The target was Activator of Hsp90 ATPase homologue 1/2-like C-terminal domain-containing protein, from Pseudomonadota.

Target sequence: MSEKRSAPFVIERTFSAPRALVYAALTEARHLSQWMAPAGMEITQCKVDARVGGTFHYAMKARGFAAAPTMWGKWTFRELEAPRRLVAVVQFSDADGGVTRHPLAPQWPLLTLSTTTLGEAPGGTLMQVEWRALDANAGEQATFDASHAAMTMGWRATMDVLDGYLQQHK

Starting minibinder sequence: RKLTKEEKLKAEAKKSALSLLETYDKKAAEILKKNPGKKKMVDEAKAEFFKIVGKENYDKAASYIRNMLRILLQ

All structures and binding effects described here were predicted by computation, and none was measured.

The first candidate combined D59K, N67T and I71K in binder helix 3, and its predicted binding was weaker than that of the starting design. Neither could be placed reliably on the target, so no contact explained the difference. The start remained the reference, the best design so far.

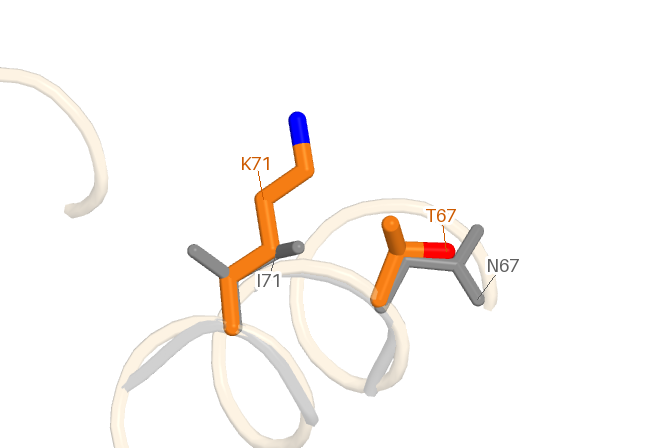
I71K and N67T, with the old binder superimposed on the new pose, old side chains gray, new ones orange and no target residue (otherwise blue) near enough to draw. Each close-up shows one of several predicted models, with close polar atoms joined by dashes; the text follows the consensus of the predictions, so the two can differ.

For the M41Y, R66L and N67F variant, the computed affinity declined. These replacements added nonpolar or aromatic surface to helices 2 and 3, but the binding mode stayed uncertain and the cause unresolved.

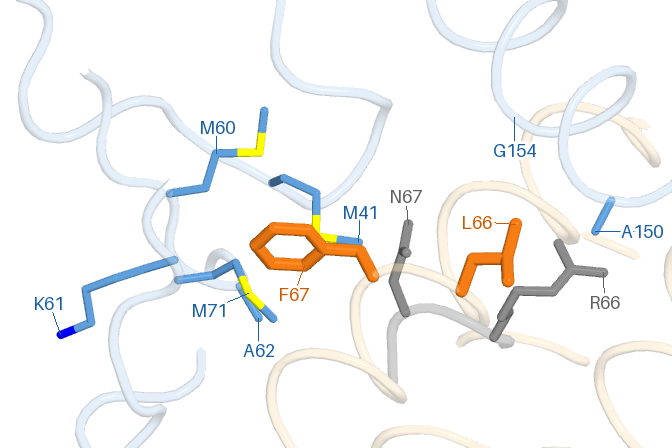
N67F and R66L, with target residues including M41, A62, M71 and A150.

It seemed from the predictions that Y64H, R66H and Q74A, in helix 3 and the terminal loop, left affinity lower. Again, there was no dependable interface to interpret.

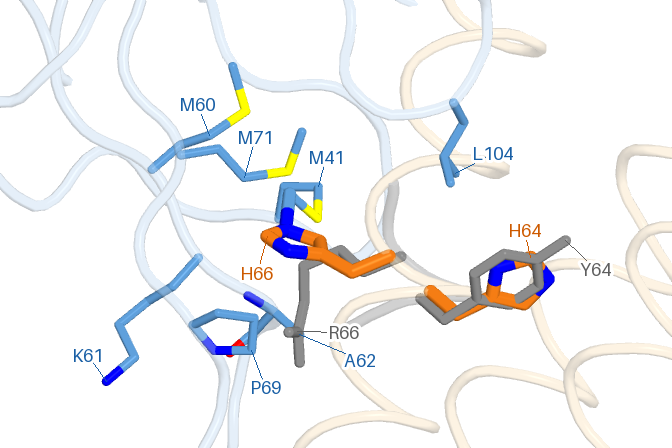
R66H and Y64H, with the old binder superimposed on the new pose and target residues including M41, P69 and L104.

In the M68Y variant, modelled recognition of the target was poorer than in the reference. With this larger ring on helix 3, the binder's position remained too doubtful to suggest why.

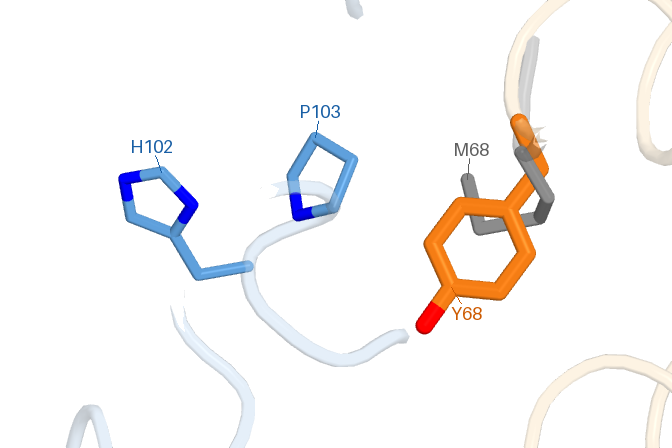
M68Y, with the old binder superimposed on the new pose beside target H102 and P103.

The R70A mutant was expected to bind more avidly than the reference. A well-defined complex emerged, in which A70 of helix 3 rested against target L104. A methyl group probably suited this hydrophobic loop residue better than a long, charged arginine did. R70A was carried forward.

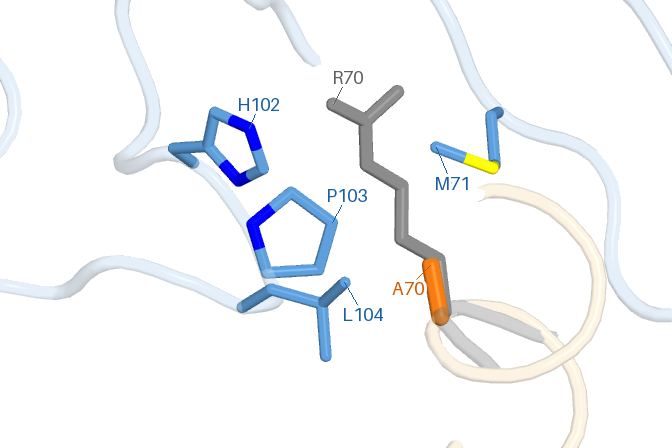
R70A, with target M71, H102, P103 and L104.

Against this new reference, D59E, K60R and Y64R together gave far weaker predicted binding. In helix 3, D59 had touched target M153 and formed a salt bridge with R156, K60 had grazed target A39 and A157, and Y64 had covered target A39 and G40. The candidate lacked a reliable pose. Losing a flat ring over those small loop residues may have mattered, although no replacement was isolated.

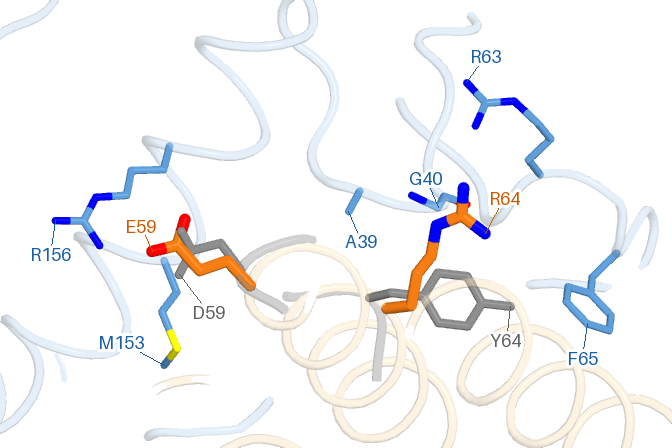
Y64R and D59E, superimposed on the earlier pose, with target residues including A39, G40, M153 and R156.

For the R66M variant, predicted affinity fell steeply. R66 in helix 3 had lain against target A150, whereas the methionine variant could not be positioned with confidence. That contact alone did not explain so large a loss.

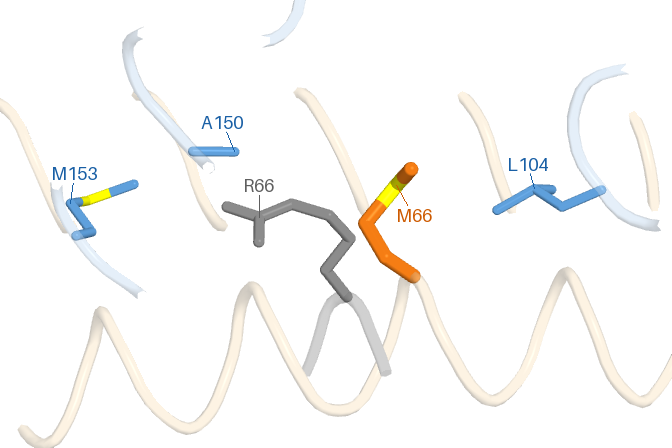
R66M, with target L104, A150 and M153.

L9Y appeared to leave computed affinity far higher. L9 in helix 1 had made no persistent contact, but tyrosine met target T152 and R156, and binder E6 gained a salt bridge to R156. Aromatic rings pack well along arginine, which may have helped helix 1 engage this patch. L9Y joined R70A in the reference.

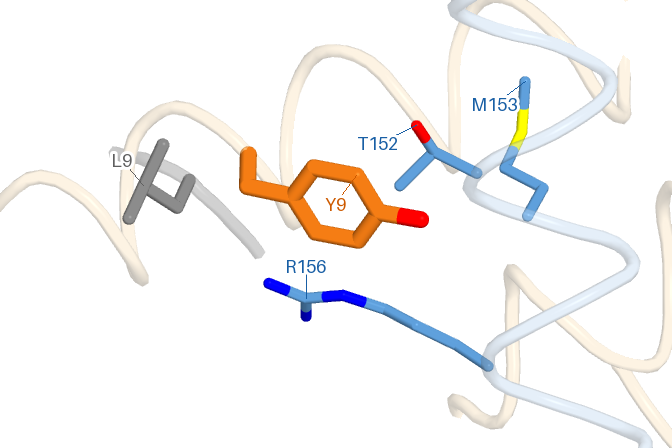
L9Y, with target T152, M153 and R156.

In the I71V variant, predicted recognition was far poorer than in the reference. I71 in helix 3 had contacted target A62 and P69, and with valine the complex became ill defined. The shorter side chain may have packed insufficiently in this particular sequence background.

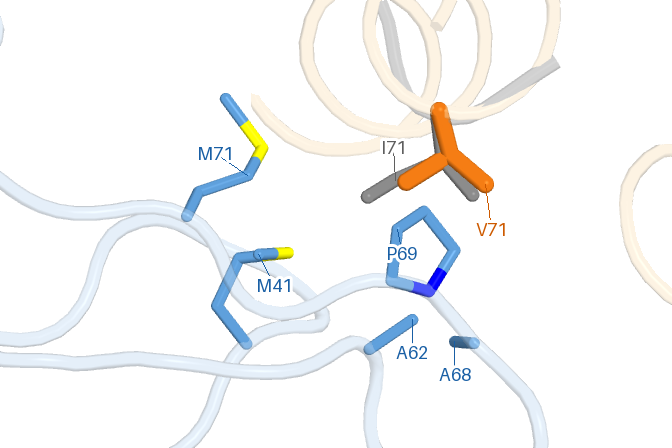
I71V, superimposed on the earlier pose, with target residues including A62 and P69.

The D59L, R66M and I71V mutant was predicted to bind more avidly than the reference. L59 kept the contact with target M153 but left R156, while M66 settled on target L104, which arginine had only brushed. V71 reached target M41 and M71 as well as A62 and P69, and binder Q74 also met M71. The binder's E6 salt bridge and the contact of Y9 with target T152 were lost.

Since R66M and I71V had each been unfavorable alone, their effects evidently depended on context, perhaps because helix 3 sat differently with a more hydrophobic face. All three replacements were carried forward.

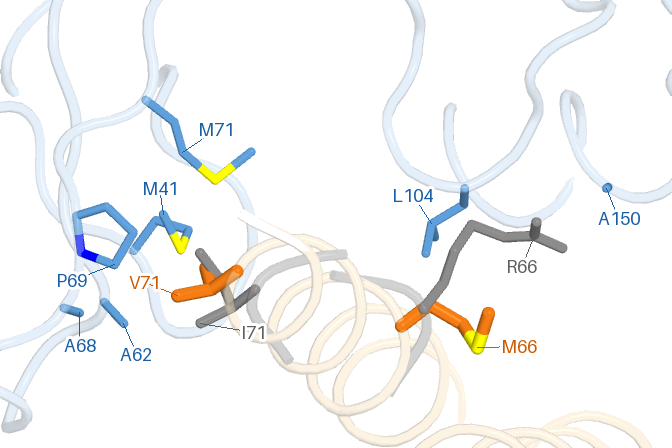
I71V and R66M, with target residues including M41, A62, M71 and L104.

Compared with that reference, the A13L, S16E and M68L candidate was far weaker in modelled binding. In helix 1, position 13 still lacked a lasting contact, and E16 brought a charge against target M153, where serine had been. L68 met target F65 instead of G40 and A62. Binder M66 and L69 lost target L104, and A70 lost target P103, suggesting that helix 3 had shifted.

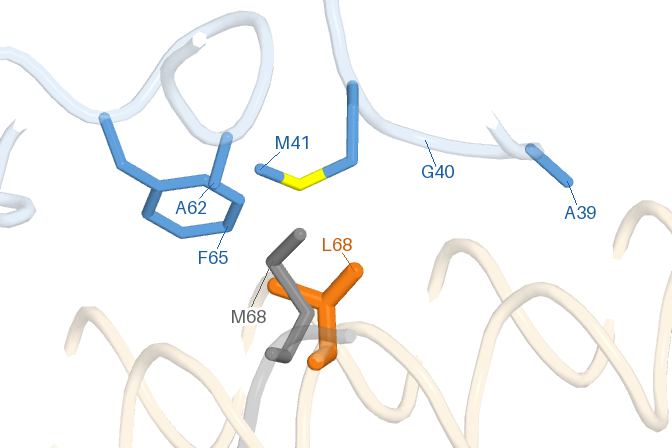
M68L, with target A39, G40, M41, A62 and F65.

For the Y9N variant, computed affinity dropped sharply. Asparagine did not maintain the packing on target R156, and binder M66 parted from target L104. A small polar side chain apparently suited position 9 less than an aromatic one, though the lost contacts need not have been the whole cause.

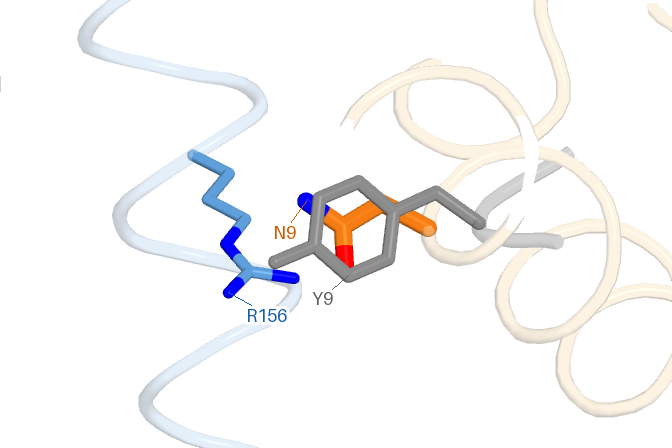
Y9N, with target R156.

E44Y seemed to leave predicted affinity lower. Both glutamate and tyrosine at this helix 2 position lay against target F65, so the contacts did not account for the decline.

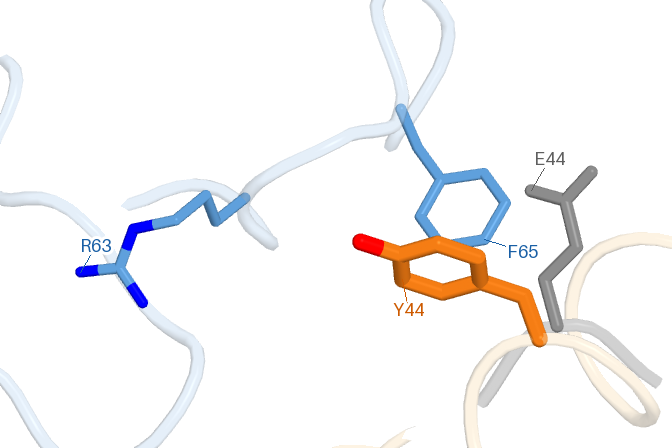
E44Y, with target R63 and F65.

In the M41F, M66Q and Q74E variant, modelled recognition was poorer than in the reference. Binder F41 still met target F65, and E74 still met target P69 and M71, but Q66 only skimmed target L104. Greater polarity beside these hydrophobic residues was a plausible, unproven cause.

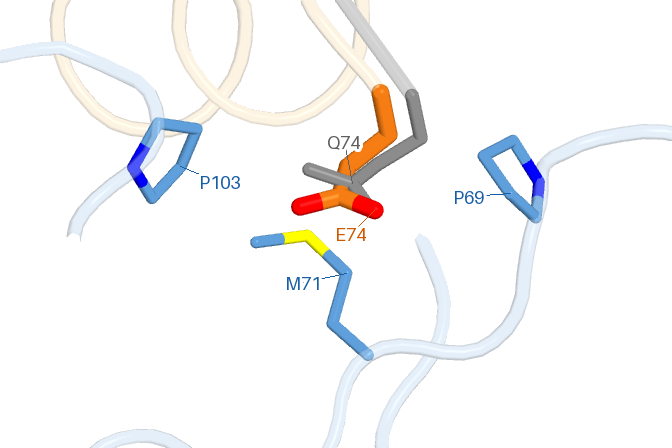
Q74E, with target P69, M71 and P103.

The S16V, L73F and Q74Y mutant was expected to bind less avidly than the reference. V16 stayed on target M153, F73 pressed more closely on target L104, and Y74 added target P103 to P69 and M71. However, binder M66 and A70 lost L104 and P103, respectively, so the new rings may have displaced existing packing.

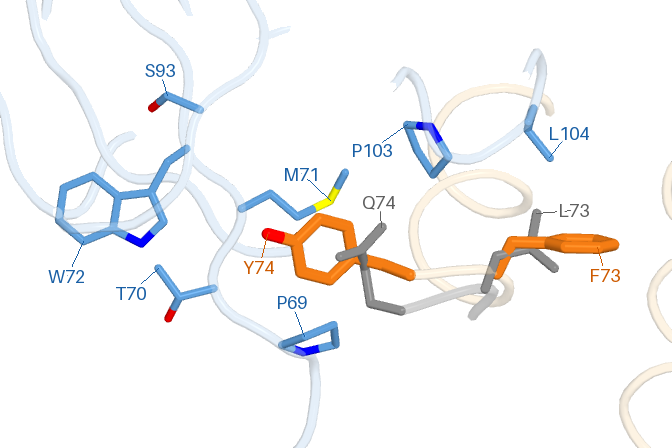
Q74Y and L73F, with target residues including P69, M71, P103 and L104.

Relative to the reference, Y9F, M41I and L59Q gave weaker computed binding. F9 retained only a glancing contact with target R156, I41 remained on target F65, and Q59 touched target R156 as well as M153. Binder M68 exchanged target G40 for F65. A polar amide may have served M153 less well than leucine, but the replacements could not be separated.

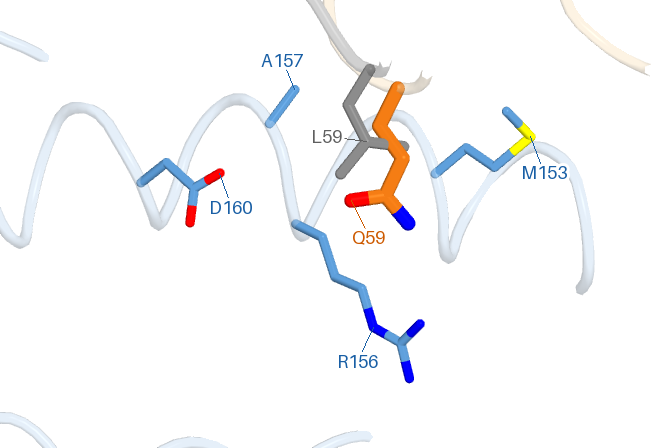
L59Q, with target M153, R156, A157 and D160.

For the Y9F, A13G and L69A variant, predicted affinity held about steady. F9 lost target R156, position 13 still had no stable partner, and A69 scarcely reached target L104. Binder M66 moved from target L104 to A150, A70 left target P103 and L104, and binder M68 and L72 gained target F65. The gains may have offset the losses, and the reference was retained.

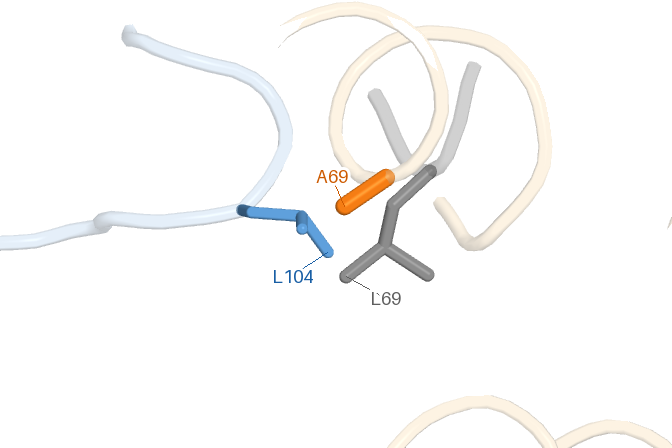
L69A, with target L104.

A45I appeared to leave modelled affinity roughly where it was. In helix 2, isoleucine packed against target F65, which alanine had only grazed. Binder M68 gained target M41 and L73 gained target L104, while V71 lost target P69. The added bulk brought no clear advantage and was not kept.

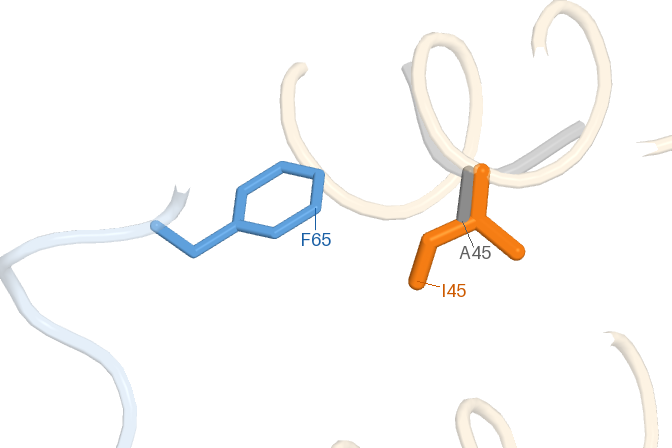
A45I, with target F65.

The best design overall thus carried L9Y, D59L, R66M, A70 in place of R70, and I71V. It had a confidently modelled interface and was predicted to bind far better than the start.

Final sequence: RKLTKEEKYKAEAKKSALSLLETYDKKAAEILKKNPGKKKMVDEAKAEFFKIVGKENYLKAASYIMNMLAVLLQ

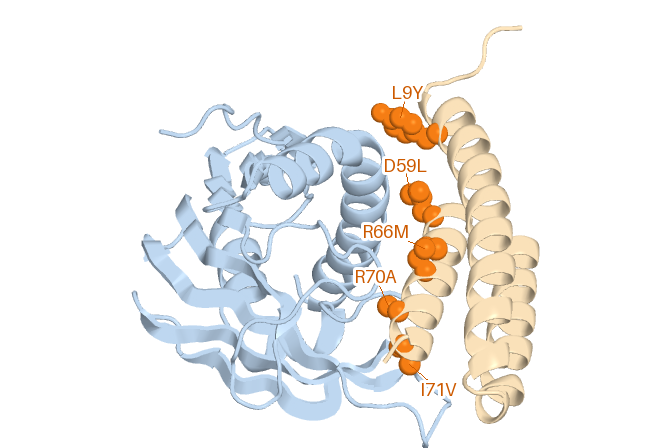
The final complex, with the target pale blue, the binder pale orange and side chains differing from the start as orange spheres.

For this target, the predictions favored a largely hydrophobic face on helix 3. Binder L59 lay on target M153, M66 and L69 on target L104, a small A70 on target P103 and L104, and V71 among target M41, A62, P69 and M71. L59, M66 and V71 were favored as a set, whereas L69 was replaceable in one combination. Binder Y64 and M68 covered the target surface around G40, N67 hydrogen-bonded to the backbone of target A39, and the terminal Q74 lay on target P69 and M71. On the flanks, the predictions favored an aromatic residue at binder position 9, with tyrosine best maintaining contact with target R156, while binder S16 met target M153 and binder M41 and E44 met target F65.

They disfavored arginine at binder position 70, asparagine at 9, tyrosine at 44, and R66M or I71V made alone. Combinations that put charge at position 16 or 64, or bulky rings at 73 and 74, also fared worse. Additional contacts did not by themselves raise predicted affinity, which appeared to depend on how well the side chains fitted the target together.